User: My target is the bacterial putative sugar kinase YdjH: MSLVVIGTLAYDSVETAHDRRENALGGSAMYFAVAAAPYISPLLVGAVGDDWRDEDTELLAKRGVDLAGLEKVAGGKTFRWGGRYEPDWNTRHTTFTELNVLETFDPKLPANYRDAKFVFLANAHPAVQMQGLSQVEAPIFSVADTMNLWIDIARTDLEALMQKIDGLILNDEEARMLTGEDNLIRAAQKVLTMGPKFVILKKGEHGAFIMGEGLHFSLPAYPVTEVIDPTGAGDSFAGGFMGYCAKAGNHSPETLKKAMLHGTVAASYCVQGFSVEDIGQRTMADYDSRYNDLMQIVSL

The starting design is this minibinder: SKEEEYKAIFKRMKRVVKTLFKRLDAKGLDTKMSRELREYLNRLEKALNKFEKEGDYSDPEDMKIFNKLEEETDDAFLFFASVR

Modelled complex:
Amino acid sequence: MSLVVIGTLAYDSVETAHDRRENALGGSAMYFAVAAAPYISPLLVGAVGDDWRDEDTELLAKRGVDLAGLEKVAGGKTFRWGGRYEPDWNTRHTTFTELNVLETFDPKLPANYRDAKFVFLANAHPAVQMQGLSQVEAPIFSVADTMNLWIDIARTDLEALMQKIDGLILNDEEARMLTGEDNLIRAAQKVLTMGPKFVILKKGEHGAFIMGEGLHFSLPAYPVTEVIDPTGAGDSFAGGFMGYCAKAGNHSPETLKKAMLHGTVAASYCVQGFSVEDIGQRTMADYDSRYNDLMQIVSL
Amino acid sequence: SKEEEYKAIFKRMKRVVKTLFKRLDAKGLDTKMSRELREYLNRLEKALNKFEKEGDYSDPEDMKIFNKLEEETDDAFLFFASVR
């Protein structure tokens, strides 16, 4: 069934002690879409400027991403971010931020996207996420993520969004901040009283779990031996998760458990390169192979 | 030096907050989002001023505060992008 993602596209410039990338393709919708594409052609909603490169359009189109929802804002520039990692990789400093078209982005779904059944609302102000969700006529499965900023200063809008979505994806810090619960199981239980039917709690390298409607399922991260760039791992997780659900055409407990593994696999490829350098070349066969490896790692 | 580098980053944070106040004023909005961002910027500015007076770049606990302030400054940009 059709899958729409509403989020950002960006050009990221990253410097490390040993390597650098200038204007690498980034953004929450981009990572999600590249991760989801082996399962189903995602319907991408986002905005770029006149500086948007033709090769990036070609890359996404060849991956199978539907770009009818990609707005090219005349006279504008694409969102840009620049940062530098300290040699120990523990600290990142922003060197510049150029919001550009993000300052006026008001998601507008093409007519043929409005009947989408699966919806992912990538991290944004909850009122903007709600505005995007409201354009989808009859979704059967809607999922969003968020961040500490919105939990802090936009709580009322976030709680309103939570009443309208089926699933919420949080990391451990976000779950604790949102609920006031130090124990992550109690935090998940509290989220389920706030509207969503499901919650996914990501614990980084320690894995993730999903809880809701009688489902409780936990798995470790895929054990990669070298992390090149963790940027976009969460967005890629969401892409693999939602891509599998949309391909299956349902969100049964069995499908959600399998989707957790598919999300983990997608995230594991994403971190093996800068931007989409690794995940962008992975096929459904590659995903299936790593899924089977992960099943061996977690099965008796 | 490392301390000179951190002081440069701190100066950037102060400049960003000042710029975002100015840009928010230029939008001329009186919306829920614009008031939320102004509240956030006011809190951040107070915290930056406190760190400027009291912060010790050699103290690990103070450097946790520094890193949090940098994160919050970056988050303020993301918030500004949403203001309608």

How does it sit?

Advisor: All structures and binding outcomes here come from computer prediction, with no assay behind them. The binder has three helices. Helix 1 lies by the target's strands, near Glu86, His93 and Thr94. Helix 2 reaches target His125, Ile153 and Asp157. Helix 3 runs from the strands across a hydrophobic patch that includes target Leu99, Leu102, Met147, Leu149 and Trp150.

User: Take each design as mutations to the best design so far, kept only if they improve on it. How does Thr19 to Asp with Asp75 to Asn compare with the start?

Advisor: Its predicted affinity matches closely, so the start stays. Position 19, in helix 1, has no steady target contact either way. In helix 3, Asn75 keeps the aspartate's packing on target Leu149 but loses Met147, while binder Glu71 gains a hydrogen bond to target Asn148.

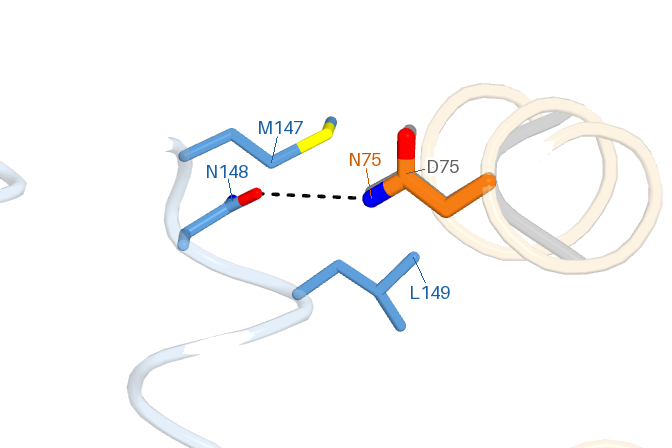
Asp75 to Asn near target Met147, Asn148 and Leu149, with the old side chain gray, the new one orange and target residues blue. The close-ups each come from a single predicted structure, whose polar contacts are dashed; some don't hold up in repeat predictions, and the text doesn't count them.

User: Would you expect Arg23 to His with Arg84 to Glu to help engagement?

Advisor: No, they are predicted to hinder it greatly. Helix 1's Arg23 loses its salt bridge to target Glu103, and the binder's terminal Arg84 loses its hydrogen bond to the backbone of target Phe105. Neither replacement holds a contact. Glutamate may be unwelcome along this acidic stretch, though either mutation could be responsible.

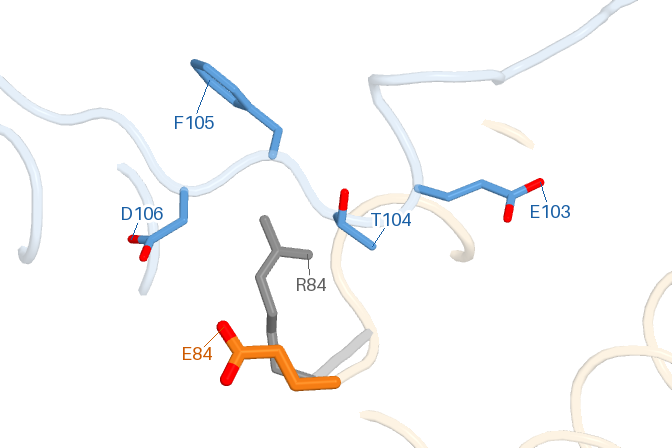
Binder Arg84 to Glu near target Glu103, Phe105 and Asp106.

User: What happens to affinity with Ile9 to Thr and Ala81 to His?

Advisor: Predicted affinity falls sharply. In helix 1, the smaller threonine loses isoleucine's packing on target His93. In helix 3, Ala81 nestles against target Leu99 and Leu102, whereas histidine touches Leu102 and Glu103. Lost packing and added bulk could each contribute.

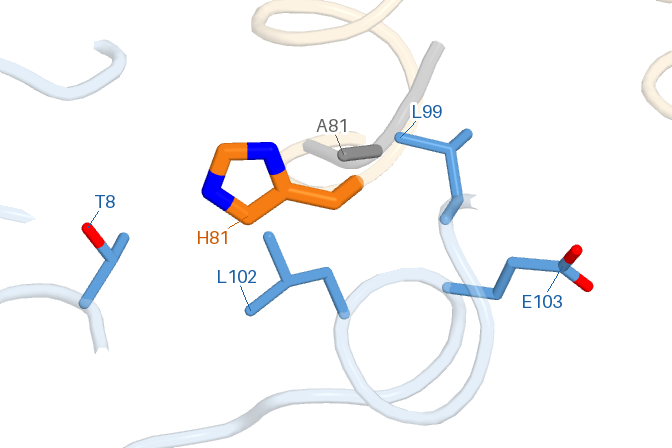
Ala81 to His near target Leu99, Leu102 and Glu103.

User: Is Arg12 to Lys with Phe80 to Trp worth synthesizing for tighter binding?

Advisor: Probably not; predicted binding looks unchanged. Helix 1's Arg12 packs on target Thr94, while lysine hydrogen-bonds to the backbone of Thr94 and Thr95. In helix 3, Trp80 keeps target Glu103 but loses Leu99, and binder Leu78 leaves target Met147. Gains and losses may cancel.

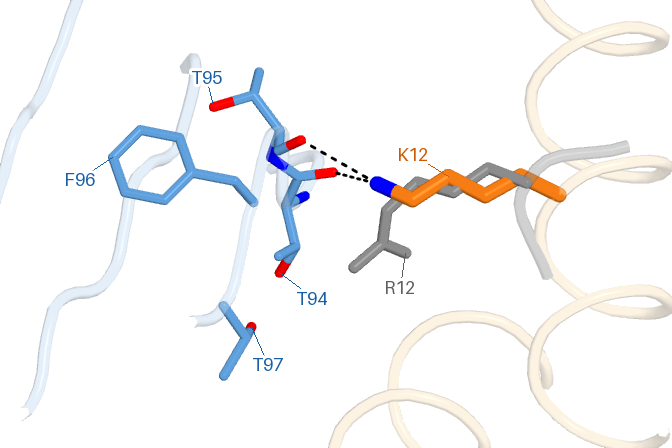
Arg12 to Lys beside target Thr94 and Thr95.

User: Do Glu71 to Ser and Arg84 to Val make a weaker binder?

Advisor: Yes, it is predicted to be weaker. Helix 3's Glu71 only grazes target Asn148, and serine makes no steady contact. Valine's side chain cannot replace arginine's hydrogen bond to the target's Phe105 backbone. Both designs lacking binder Arg84 suffer, suggesting that this bond helps anchor the tail.

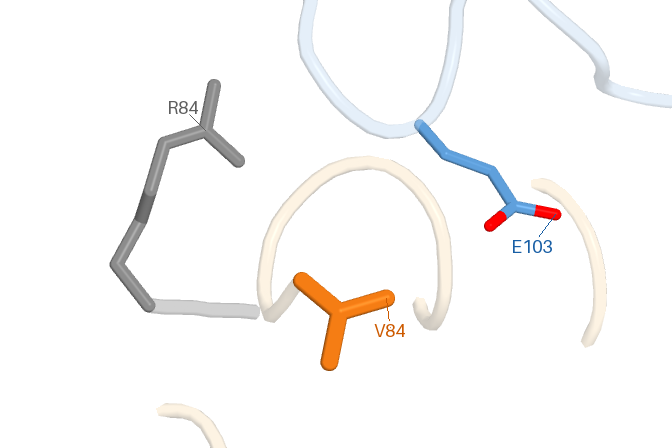
Binder Arg84 to Val near target Glu103, with the old binder laid onto the new pose.

User: What would you expect from Asp75 to Asn with Phe79 to Ala?

Advisor: Expect stronger binding, probably; this becomes the best design so far. In helix 3, Phe79 touches target His125, Leu149, Trp150 and Ile153, while alanine touches only Leu149. Asn75 trades target Met147 for a hydrogen bond to Asn148, which binder Glu71 also bonds to. Binder Glu36 gains target Ile153, though binder Glu5 loses its salt bridge to target Arg84. Since Asn75 brought no gain alongside Asp19, the alanine probably matters, perhaps by relieving crowding.

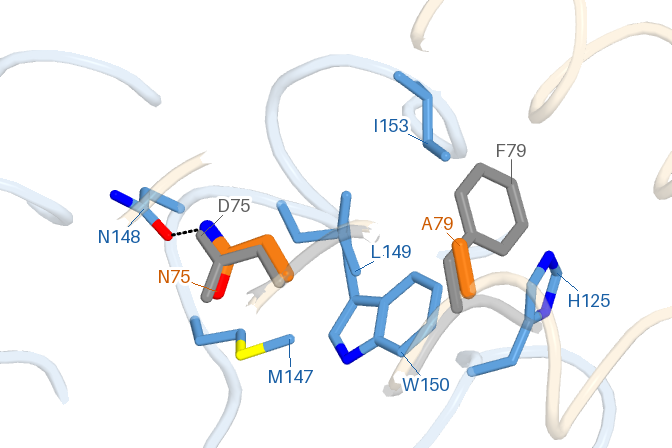
Phe79 to Ala and Asp75 to Asn near target His125, Asn148, Leu149, Trp150 and Ile153.

User: How does Arg23 to Asn with Phe77 to Leu compare with that design?

Advisor: Predicted affinity is about equal, so neither is kept. Helix 3's Leu77 packs on target Thr97 and Leu99, as phenylalanine does. Asn23 gives up the salt bridge to target Glu103, but binder Arg84 gains one to target Asp106, and binder Ser82 bonds to the target's His125 backbone. Arg23 therefore looks dispensable, or at least compensated here.

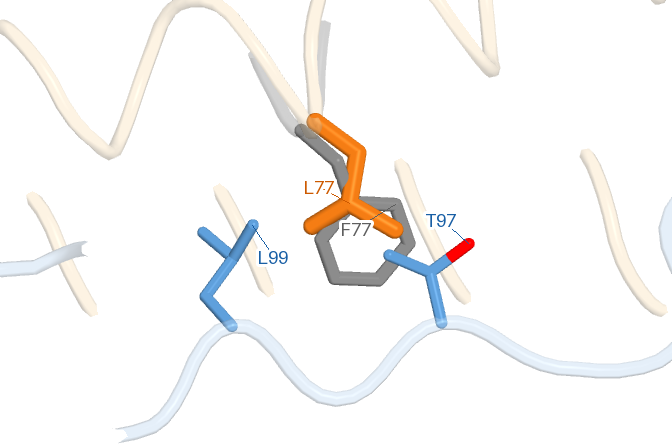
Phe77 to Leu against target Thr97 and Leu99.

User: Would Thr19 to Asp with Tyr40 to Leu help?

Advisor: Yes, they are expected to help, and both carry forward. Position 19 still makes no steady contact. Helix 2's Tyr40 packs on target Leu149 and Ile153, leucine only on Ile153. Binder Glu5 regains its salt bridge to target Arg84, while binder Lys68 loses one to target Glu173. Less bulk beside Leu149 may suit the interface, though the contacts alone don't explain the gain.

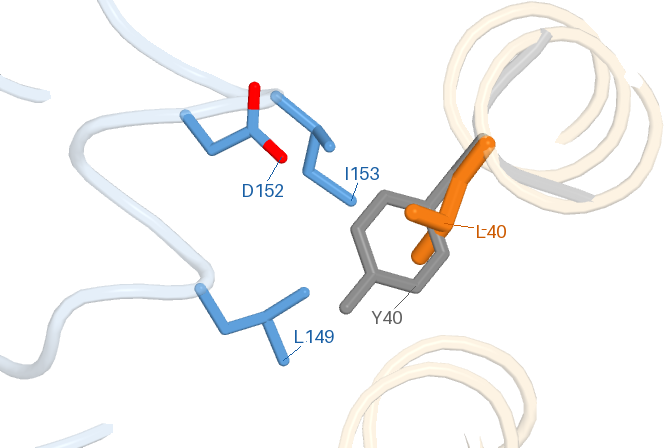
Tyr40 to Leu near target Leu149 and Ile153.

User: What happens with Phe77 to Leu and Ala79 back to Phe?

Advisor: Computed affinity falls. Leu77 keeps its packing on target Thr97 and Leu99. Phe79 again reaches beyond target Leu149 to His125, Trp150 and Ile153, but binder Leu78 loses target Met147 and binder Ser82 loses target His125. With Leu77 apparently tolerated earlier, the likely cause is the large ring displacing its neighbors.

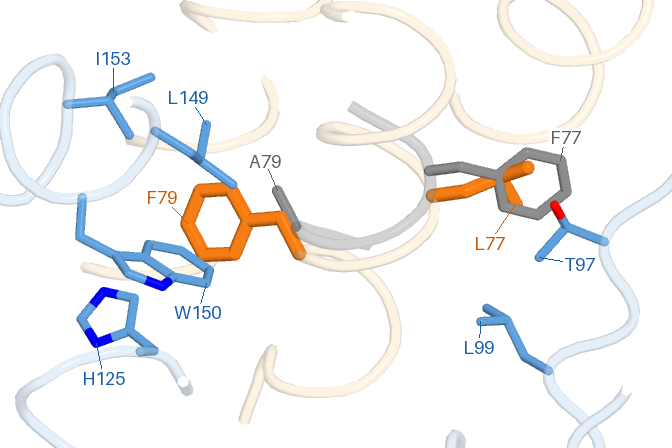
Ala79 to Phe and Phe77 to Leu near target Thr97, Leu99, His125, Leu149, Trp150 and Ile153.

User: Is Arg12 to Tyr with Leu37 to Ala worth making?

Advisor: Yes, likely so: predicted binding improves, making this the best design so far. Arg12 by now only brushes target Thr94, whereas tyrosine packs on target Phe96, a natural aromatic partner. Helix 2's position 37 has no steady target contact before or after. Binder Leu78 gains target Leu149 and Trp150, while binder Leu40 loses target Ile153 and binder Glu70 loses its bond to the target's Thr94 backbone. Either ring packing or resettled helices could account for the gain.

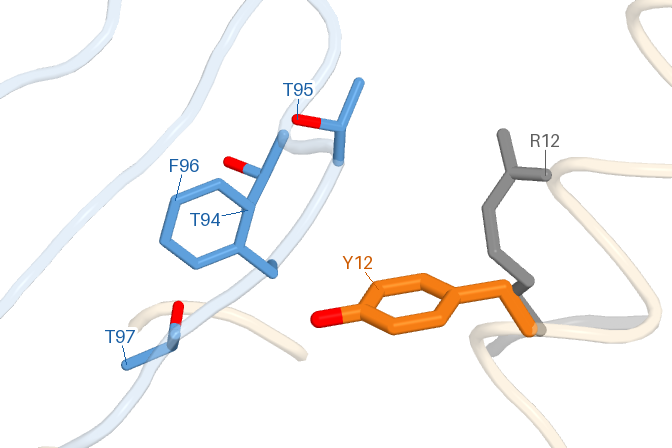
Arg12 to Tyr near target Thr94 and Phe96.

User: Do Lys32 to Arg and Asn67 to Leu weaken it?

Advisor: Not weaker, just equivalent in the prediction, so neither is kept. In helix 2, either positive side chain forms the salt bridge to target Asp157. In helix 3, Leu67 packs on target Thr91, which asparagine hardly reaches, with no evident benefit.

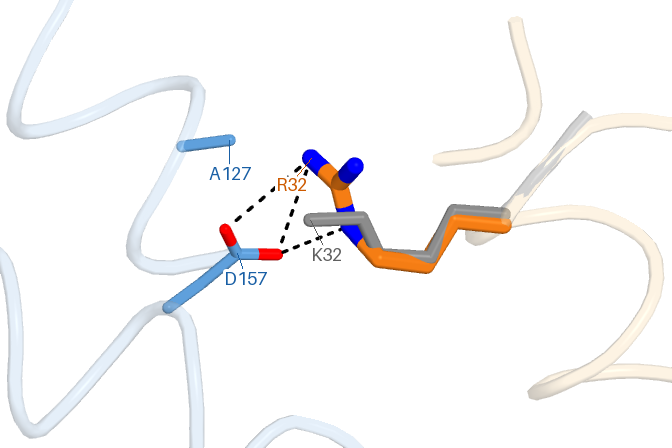
Lys32 to Arg near target Ala127 and Asp157.

User: What would you expect from Glu36 to His with Asn67 to Leu?

Advisor: Expect weaker binding, likely. Helix 2's Glu36 hydrogen-bonds to target His125 and packs on Ile153 and Ala154, despite the like charge of nearby Asp157. Histidine keeps Ile153 and bonds to its backbone, but loses His125 and Ala154. Binder Ser82 gains target Trp150. Leu67 again touches target Thr91 and seemed harmless before, which points to position 36.

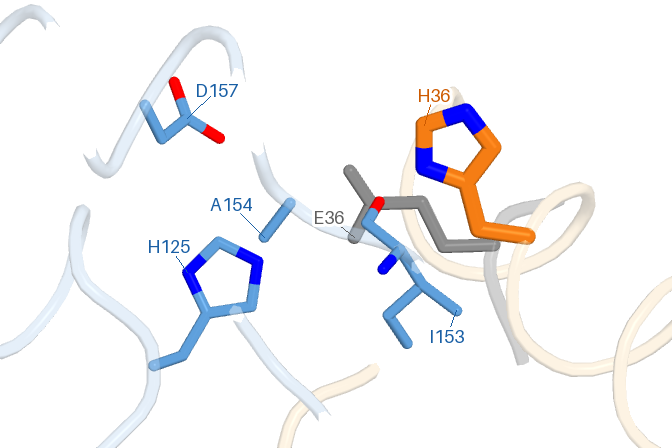
Glu36 to His near target His125, Ile153, Ala154 and Asp157.

User: How does Phe77 to Leu with Ala79 to Lys compare?

Advisor: Its predicted affinity falls far short. Leu77 retains its usual contacts. Lys79 extends past target Leu149 to Trp150 and Ile153, while binder Leu78 loses target Leu149 and Trp150, and binder Phe80 loses target Leu99. Binder Glu39 picks up target Ile153. Lysine probably adds a poorly placed charge to the crowding inferred for phenylalanine.

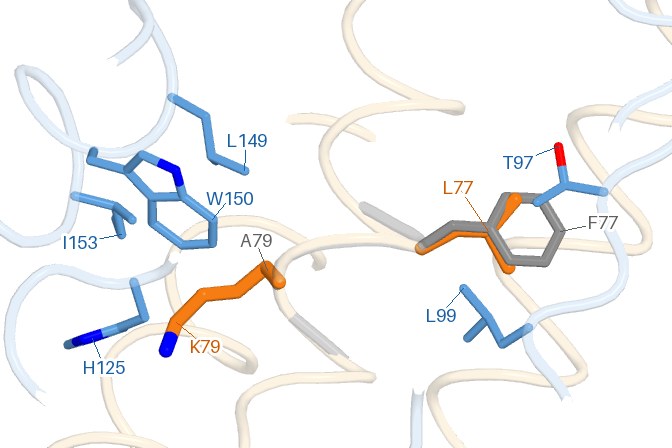
Ala79 to Lys and Phe77 to Leu near target Thr97, Leu99, Leu149, Trp150 and Ile153.

User: Would Met33 to Lys with Leu78 to Val help?

Advisor: No, they are expected to hinder engagement. Helix 2's position 33 still packs on target His125, now carrying a charge. In helix 3, the shorter Val78 keeps target Leu149 and Trp150 but misses Met147. Binder Ala81 loses target Leu102, although binder Arg84 gains a salt bridge to target Asp106. Either mutation could weaken the hydrophobic fit.

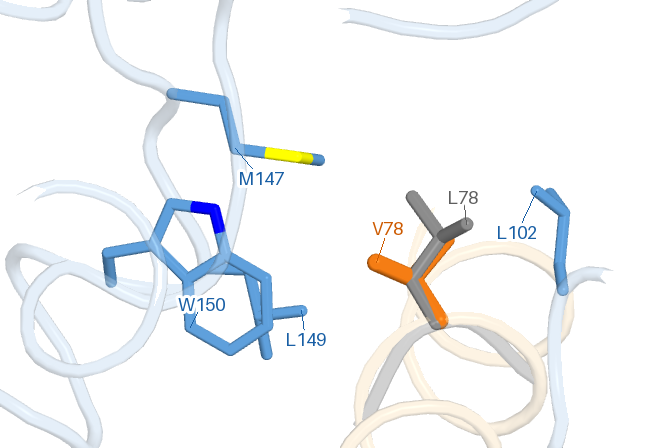
Leu78 to Val near target Met147, Leu149 and Trp150.

User: What happens with Glu72 to Lys and Ala81 to Phe?

Advisor: Modelled affinity drops. Helix 3's position 72 has no steady target contact either way. Phe81 keeps target Leu102 and trades Leu99 for Thr8, Phe105 and Ala124. New contacts appear elsewhere, including a salt bridge from binder Lys27 to target Glu103, but binder Phe77 loses target Leu99, and binder Leu78 loses target Leu149 and Trp150. As with histidine, bulk here may unseat the helix.

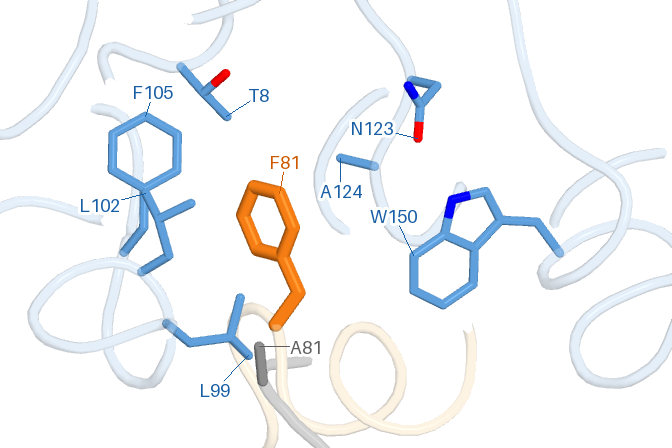
Ala81 to Phe near target Thr8, Leu99, Leu102, Phe105 and Ala124.

User: Is Glu36 to Ser with Phe77 to Leu worth synthesizing?

Advisor: No, it is predicted to bind worse. Like histidine, Ser36 packs on target Ile153 and bonds to its backbone but loses His125 and Ala154. Leu77 keeps target Thr97 and Leu99, while binder Leu78 loses target Leu149. Glutamate's reach to His125 seems to outweigh any repulsion from Asp157.

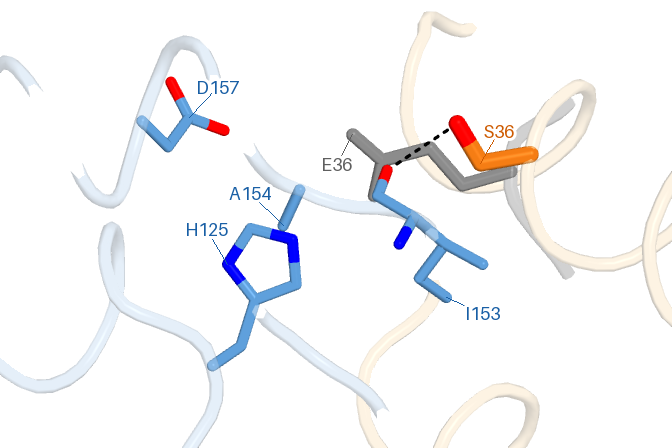
Glu36 to Ser near target His125, Ile153, Ala154 and Asp157.

User: Do Arg43 to Glu and Lys68 to Val make it weaker?

Advisor: Yes, the prediction is weaker binding. Reversing the charge at helix 2's position 43 removes the salt bridge to target Asp152. Helix 3's Val68 loses lysine's faint contact with target Asn148 and Glu173, and binder Tyr6 loses its hydrogen bond to target Glu86. The charge reversal is a plausible cause, but is not tested alone.

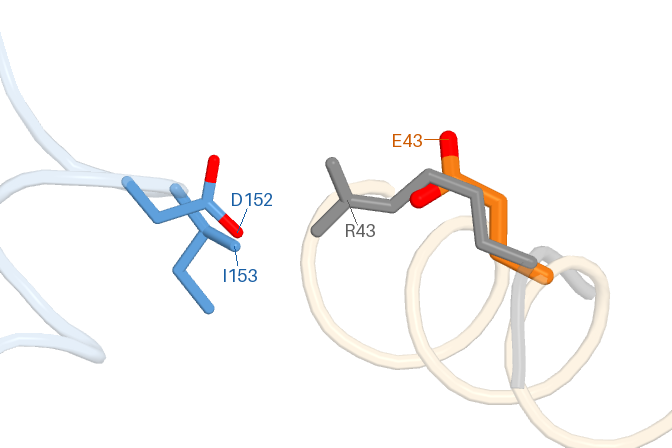
Arg43 to Glu near target Asp152 and Ile153.

User: Which design is best overall, and what does this target want?

Advisor: The best carries Arg12 to Tyr, Thr19 to Asp, Leu37 to Ala, Tyr40 to Leu, Asp75 to Asn and Phe79 to Ala. It is predicted to bind far better than the start, with a confidently modelled interface.

Its sequence is: SKEEEYKAIFKYMKRVVKDLFKRLDAKGLDTKMSREARELLNRLEKALNKFEKEGDYSDPEDMKIFNKLEEETDNAFLAFASVR

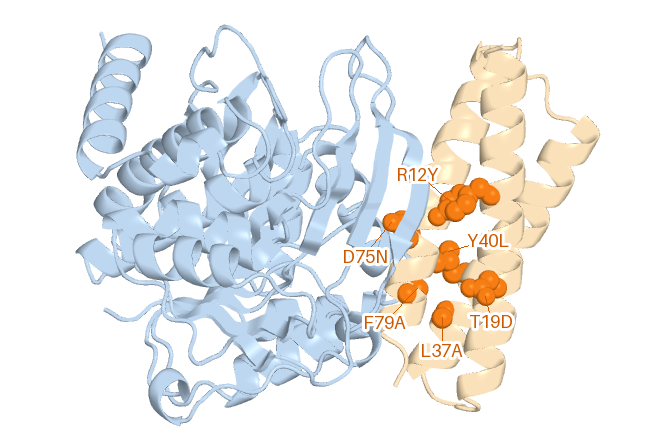
The final complex, with the target pale blue, the binder pale orange and side chains that differ from the start as orange spheres.

Because mutations come in pairs, individual roles remain inferences. The predictions favor a closely fitted helix 3: phenylalanine or leucine at binder position 77 against target Thr97 and Leu99, leucine at 78 against target Met147, Leu149 and Trp150, and small alanines at 79 and 81. In helix 1, they favor Ile9 on target His93 and an aromatic at 12 on target Phe96.

Around that packing, they favor binder Glu36 reaching target His125, binder Asn75 and Glu71 bonding to target Asn148, and binder Arg84 holding the target's Phe105 backbone. Positive side chains at binder positions 32 and 43 complement target Asp157 and Asp152.

They disfavor bulk at binder positions 79 and 81, especially lysine at 79, and negative charge at 43 or 84. A large side chain that touches more of this target can cost its neighbors their fit.